# Designing a minibinder for a GNAT acetyltransferase

The binder covers a surface of helices, strands and loops, where acidic side chains lie among hydrophobic ones, on a GNAT domain-containing acetyltransferase from Salipaludibacillus. Every structure and binding outcome here is computed, not measured.

Target: MNTYDKPLFSINEMTLEAAESISKWTYDYPYELYSMDGSEEIISALLKEGYYLVSFTEVPYFGYFCLGEEARVPGGYEAGIYLPNETHVIDLGLGIHPEWTGKGYGPAFMASILKWIRSNREVSDVRLVVAAFNERAIRLYKKAGFVRHDLFYTRVGAADIPFISMVRPGSKM

Starting binder, 65 residues: AIQAILWVKQLLREGDDESIESLAAFLESASEDRRRRIARALADNDEFRRLWRSFMGEDIEEFIR

The two are predicted to dock like this:
């Protein structure tokens, strides 16, 4: 990883101030479906439901991630993506501040999260789901070792939006 | 659960049969712990309370007690 122009991320438990800020994040076309609504229930979920804050010195609220059931999307259940009693796979959800997306921070962000997972969880595989139109995120995930698996649809508003699941196989230590 | 909460709110705004079916399928598939968290988060939403009674056969307040 190149350290000259890339941040050294820190990962901590979510704080109230960070949750309040993150809950207001909105994204421009075509990423509107990732936008939040600033509501108290979103703030409470960020604080209480296993979300982690990713920050560096100049950007204290750079991003977040969550693991497990919190990362699962509803359409994945109908599509049979989430099998009962899966012990070797952990689901990952994540987001980057709208003003910092598309600026080359993705690889370092992913590397920091994956390192954290290796250090803090006993799993072999990491799974995520992503809207099929989000080519930028898909390229990032491929570079991070994720491989496409399933295509499925989940309802977003009045439309059924295609999503893909991607799995990063565990590596030998 | 933020993605699930936001997703549920969006489906409630649409209100069509396919959105309602997707919501029901999700609630049935989620763990009881996740159902409780979502129910607590949305218990004050009138439309969600109505759908909860329809799908689960009980008052949402009884479930989240």
């Amino acid at each position: 990883m190149n350290t000259y122009d890339k941040p050294l991320f820190s990962i901590n438990e979510m704080t109230l101030e960070a949750a309040e800020s993150i809950s207001k994040w909105t994204y421009d076309y075509p990423y509107e479906l990732y936008s939040m609504d600033g509501s108290e229930e979103i703030i409470s979920a960020l604080l209480k439901e296993g979300y982690y804050l990713v920050s560096f010195t100049e950007v204290p609220y750079f991003g977040y991630f969550c693991l497990g059931e919190e990362a699962r999307v509803p359409g994945g259940y109908e599509a049979g993506i989430y099998l009962p009693n899966e012990t070797h796979v952990i689901d990952l959800g994540l987001g980057i501040h709208p003003e910092w997306t598309g600026k080359g921070y993705g690889p370092a962000f992913m590397a920091s999260i994956l390192k954290w997972i290796r250090s803090n969880r006993e799993v072999s595989d990491v799974r995520l789901v992503v809207a099929a139109f989000n080519e930028r995120a898909i390229r990032l995930y491929k570079k991070a070792g994720f491989v496409r698996h399933d295509l499925f649809y989940t309802r977003v508003g009045a439309a059924d939006i295609p999503f893909i699941s991607m799995v990063r196989p565990g590596s030998k230590m | 659960a933020i993605q699930a909460i936001l997703w549920v709110k969006q489906l409630l705004r649409e209100g069509d049969d396919e959105s309602i079916e997707s919501l029901a399928a999700f609630l049935e598939s989620a763990s009881e712990d996740r159902r409780r968290r979502i129910a607590r988060a949305l218990a004050d939403n009138d439309e969600f309370r109505r759908l909860w009674r329809s799908f689960m056969g009980e008052d949402i307040e009884e479930f989240i007690r």

Mutations are always in the binder. Each variant is made from and compared with the current lead, initially the starting binder.

## I2F/K9E/R37V/L42Y

I2 packs around target M36 and Y51. K9 forms salt bridges with target D37 and E41, and R37 with target E70. L42 grazes target E41. Would you keep this variant?

Drop it; predicted binding suffers. No reliable pose emerges, perhaps because two positive charges facing acids are gone.

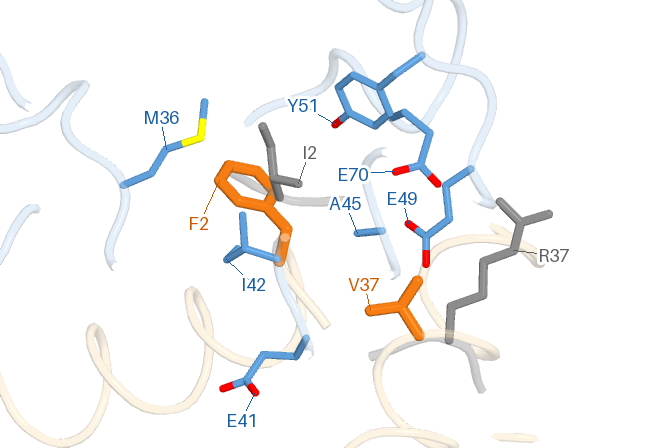
I2F and R37V overlaid on the earlier pose near target M36, Y51 and E70, with old side chains gray, new ones orange and target residues blue. The close-ups each come from a single predicted structure, whose polar contacts are dashed; some don't hold up in repeat predictions, and the text doesn't count them.

## E14Q/E18W/S22T/F26S

E14 rests on target G157 and A158, E18 pairs with target R155, S22 makes little contact, and F26 lies against target P74 and Y77. Do these mutations compromise recognition?

Yes, predicted recognition is compromised, and placement becomes uncertain. Losing a salt bridge and an aromatic ring may both contribute.

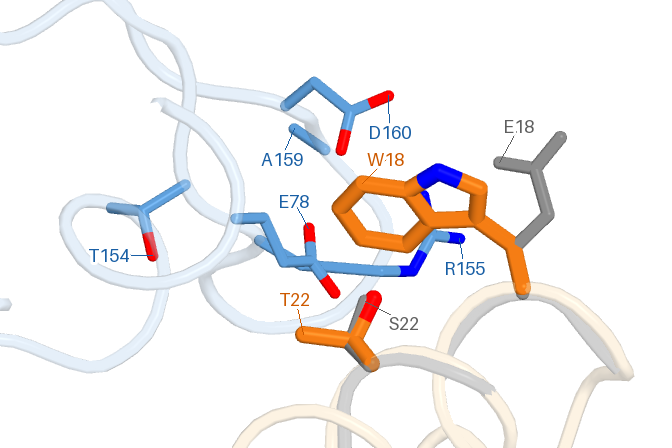
E18W and S22T overlaid on the earlier pose near target E78, R155 and D160.

## I2L/K9N/A41S

I2 sits in its hydrophobic patch, K9 pairs with two target acids, and A41 skims target E41. What happens to the bound state?

It is predicted to be destabilised, with no dependable pose. Losing K9's charge is again a possible cause.

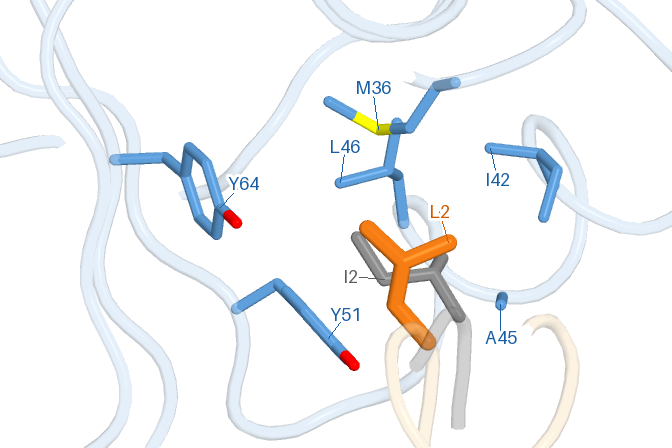
I2L near target M36, I42 and Y51.

## I5N/W7I/F26L/S31R

I5 touches target I42, W7 and F26 meet target P74, and S31 hydrogen-bonds to target E69. How does this variant rank?

Below the current lead in predicted binding. Its position is unresolved, plausibly because two aromatic rings disappear together.

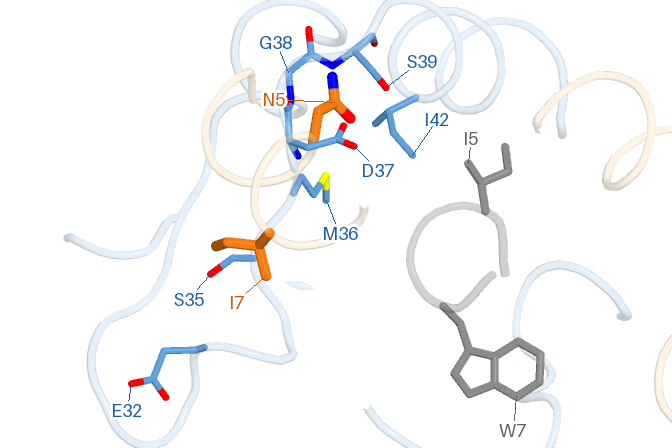
W7I and I5N overlaid on the earlier pose near target M36, D37 and I42.

## Q3P

Q3, in the N-terminal loop, only brushes target V73. Is the proline version a better binder?

Yes, far better by prediction, and it becomes the current lead. P3 packs on target M36 and I42. Binder A1 gains a hydrogen bond to target Y64, A4 gains one to target E70, and I2 reaches target Y34, although W7 and R34 lose hydrogen bonds. Proline restricts the backbone and probably holds the terminus in a shape that fits.

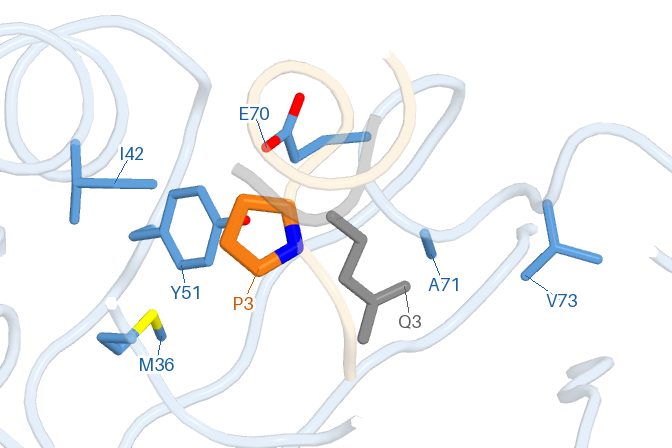
Q3P near target M36, I42 and V73.

## P3K

P3 rests on target M36 and I42. Would lysine here make a poorer binder?

Yes, a far poorer one in the model. K3 keeps those partners and adds target Y51 and Y64, but A1 loses its bond to Y64 and its packing on target L94. Loop shape seems to matter more than extra side-chain contacts.

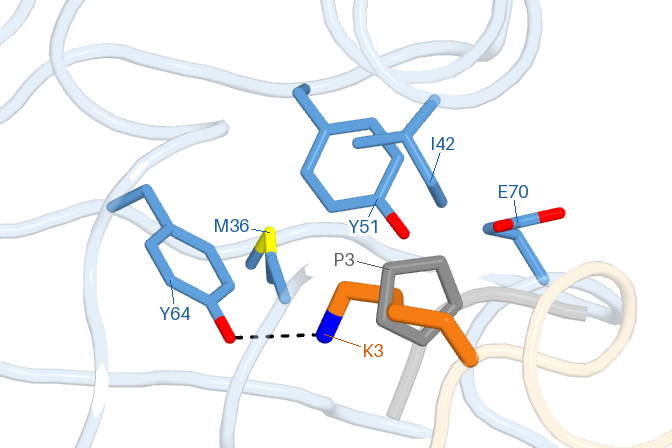
P3K near target M36, I42 and Y64.

## A1H

A1 packs on target G93 and L94, and its backbone bonds to target Y64 and L94. Keep histidine or drop it?

Either way; predicted binding hardly shifts, so A1 stays. H1 adds contacts, including a hydrogen bond to target Y51, to no clear benefit. The backbone bond to L94, which both residues make, may be what counts.

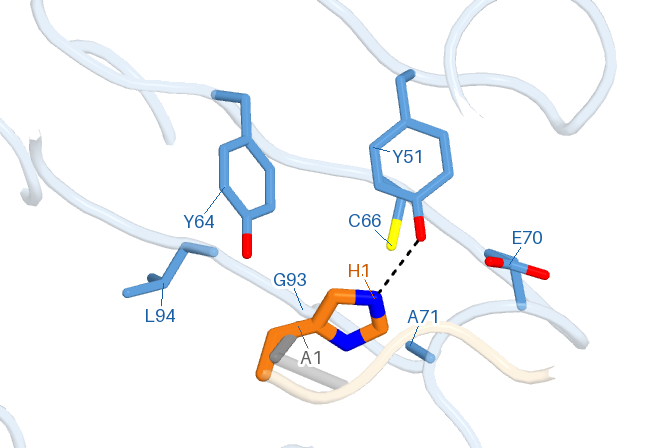
A1H near target Y51, Y64 and L94.

## W7Y

W7, in the first helix, spans target V73, P74, T154, V156 and F163. Does tyrosine compromise recognition?

Yes, modelled recognition declines. Y7 misses T154 and F163, and binder Q10 loses its hydrogen bonds to the target backbone. The smaller ring probably underfills this site.

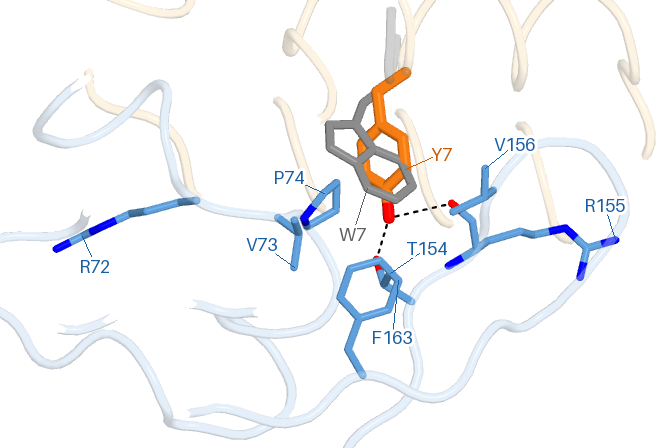
W7Y near target P74, T154 and F163.

## F26W

F26, in the second helix, lies on target P74 and Y77. How does tryptophan affect the bound state?

The model has it destabilised. W26 touches the same residues, so the contacts leave this unexplained.

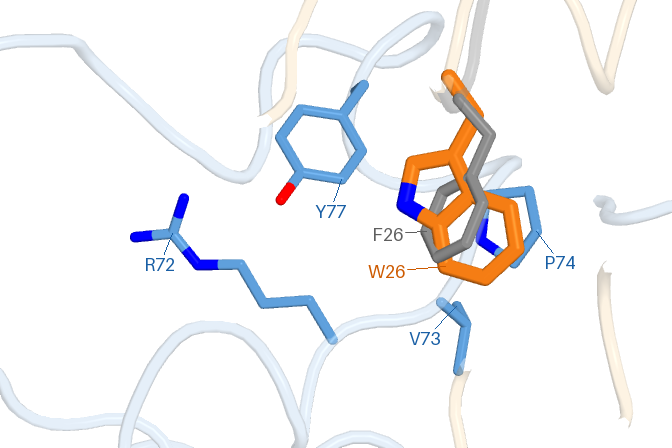
F26W near target P74 and Y77.

## I2A/K9D/E14L/D16N

I2 now packs on target L33 and Y34, and E14 on target G157 and A158. K9 pairs with target D37 and E41, and D16 with target R155. Where does this variant rank?

Far below the current lead in predicted binding, without a trustworthy pose. Putting an acid beside acids while removing salt bridges is a likely cause.

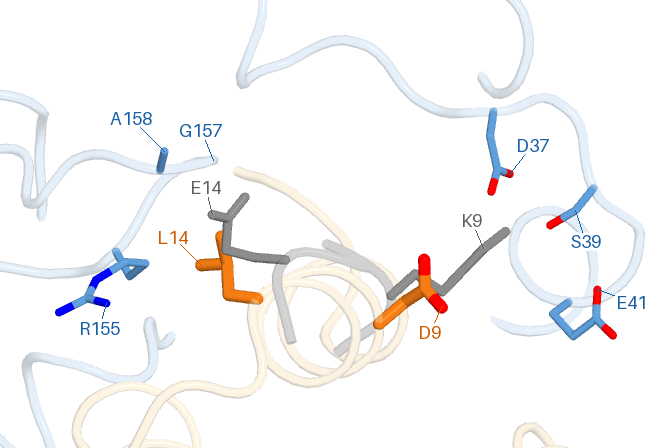
E14L and K9D near target D37, E41 and G157.

## L6Y

L6, in the first helix, contacts target M36, D37 and I42. Does tyrosine make a better binder?

No, a poorer one is predicted. Y6 keeps D37 and I42 but loses M36. A stiff ring may fit less well here than an aliphatic chain.

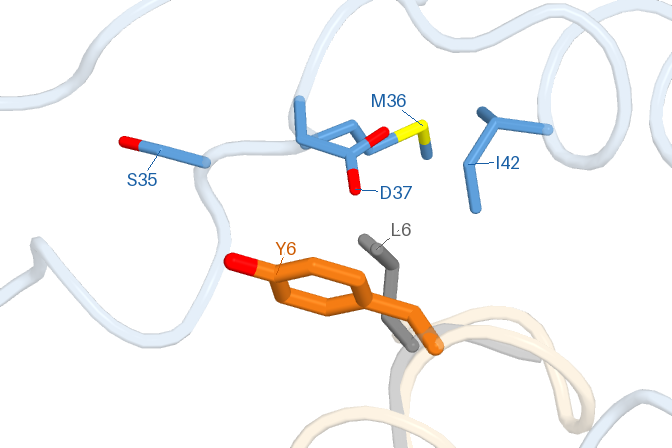
L6Y near target M36, D37 and I42.

## L6M/F26Y/A30I/R34F

L6 touches target M36, D37 and I42, and F26 target P74 and Y77. A30 grazes target E69, while R34 forms salt bridges with target E69 and E70. Would these mutations make a poorer binder?

No, a better one by prediction, and all four enter the current lead. M6 and Y26 keep their partners, I30 reaches Y77, and F34 packs on E69 without the salt bridges. Added hydrophobic packing may help, but no single mutation can be credited.

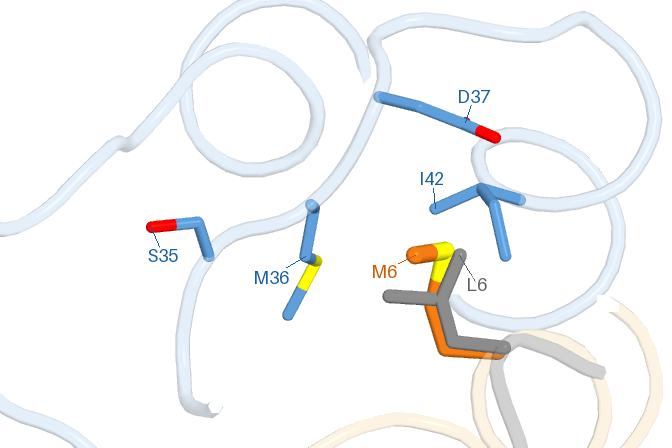
L6M near target M36, D37 and I42.

## P3E/M6L/W7Y/Q10D

P3 and M6 share target M36 and I42, W7 reaches from target V73 to F163, and Q10 bonds to the backbone of target R155 and G157. Would you keep this variant?

Drop it; computed binding suffers. The pose shifts, E3 moves to V73, Y7 loses F163, and A1 loses its backbone bond to target L94. The result fits the earlier costs of replacing P3 and W7 individually.

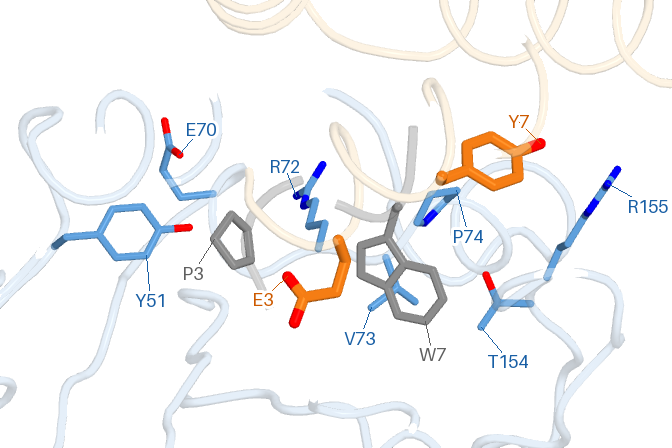
W7Y and P3E near target V73, P74 and R155.

## I2L/S31I/F34L/R37K

I2 touches target Y34, S31 and F34 meet target E69, and R37 now pairs with target E49. Is recognition compromised?

Yes, severely so in the prediction, and no credible pose is found. Isoleucine cannot make S31's side-chain hydrogen bond, though any of the four could be responsible.

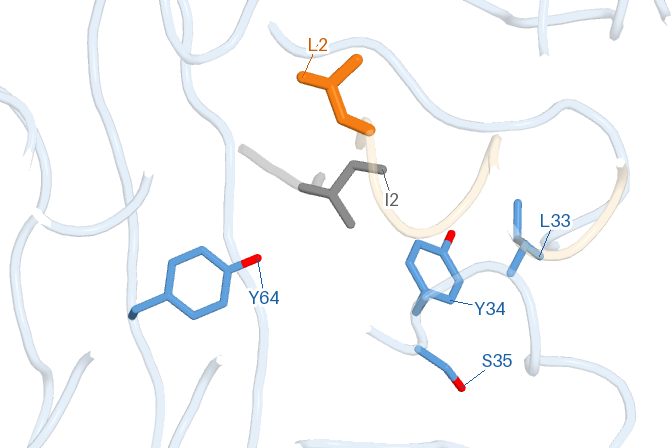
I2L near target L33 and Y34.

## I5V/S29A/F48Y

I5 packs on target E41 and I42, S29 rests on target Y77, and F48 has no lasting target contact. How does the bound state respond?

It is predicted to be stabilised, and this variant becomes the current lead. V5 and A29 keep their partners, while Y48 just reaches E41. Binder N45 gains a hydrogen bond to E41, but P3 loses target I42 and M6 loses target M36. The new bond may help; the mutations' separate effects are unknown.

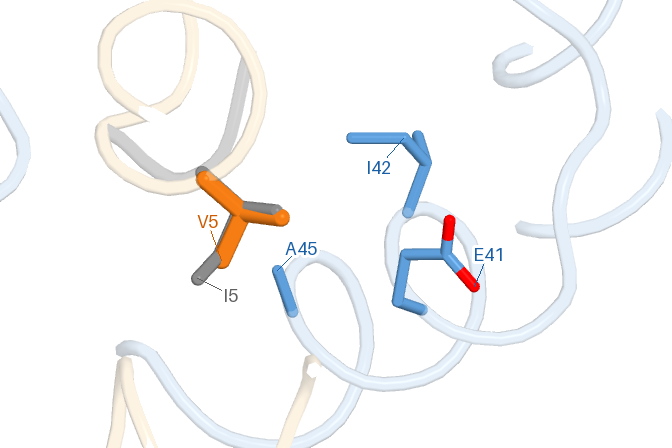
I5V near target E41, I42 and A45.

## S19A

S19, in the second helix, hydrogen-bonds to target R155. Where does alanine rank?

Level with the current lead in predicted binding, so S19 stays. The bond disappears, as does E18's packing on R155. Salt bridges from binder D16 and E18 probably suffice.

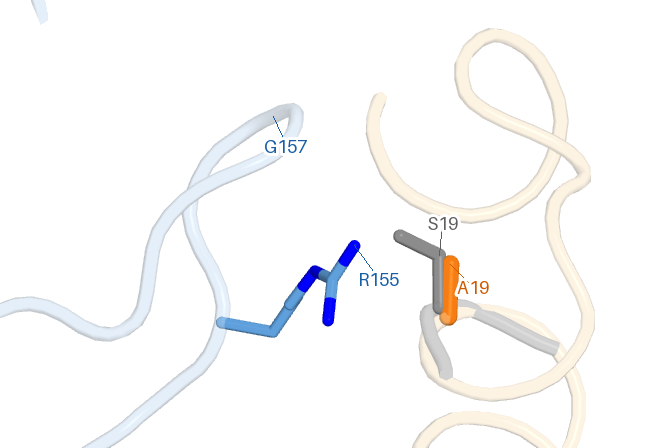
S19A near target R155 and G157.

## M6Y/Q10D/L11Q

M6 touches target D37 and I42, Q10 bonds to the backbone of target R155 and G157, and L11 packs on R155. Is this version a better binder?

No, it is predicted to be far poorer. Y6 gains target M36 and hydrogen bonds to D37, but D10 loses the R155 bond and Q11 only grazes that residue. A looser hold on R155 may add to the cost seen earlier for Y6.

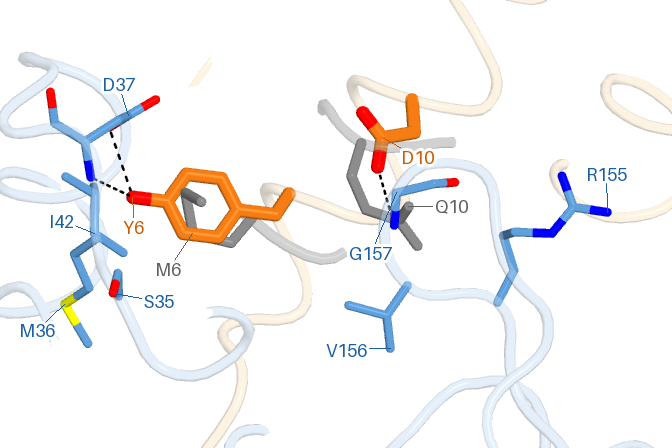
M6Y and Q10D near target D37, R155 and G157.

## What this target wants from a binder

The best design carries Q3P/I5V/L6M/F26Y/S29A/A30I/R34F/F48Y. It has a confidently modelled interface and is predicted to bind far better than the start.

Final binder: AIPAVMWVKQLLREGDDESIESLAAYLEAISEDFRRRIARALADNDEYRRLWRSFMGEDIEEFIR

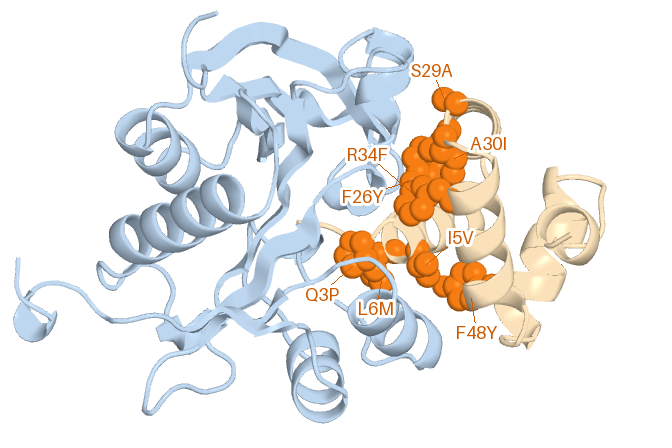
The final complex, with the target pale blue, the binder pale orange and mutated side chains as orange spheres.

The predictions most clearly favor proline at binder position 3, with the N-terminal backbone against target L94, and tryptophan at 7, reaching target T154 and F163. They prefer leucine or methionine to tyrosine at 6, and phenylalanine to tryptophan at 26, where tyrosine also appears compatible. Extra contacts at position 1 and the hydrogen bond from 19 make little difference.

Evidence from combined mutations is less certain. It favors keeping I2 on target Y34, positive K9 and R37 facing target acids, and S31 bonded to target E69. Around target R155, it supports polar Q10, hydrophobic L11 and acidic D16 and E18. Hydrophobic residues at 5, 30 and 34 also suit the models.

The predictions argue against loosening the N-terminal loop, shrinking W7, placing an acid at 9, or adding bulk merely to gain contacts.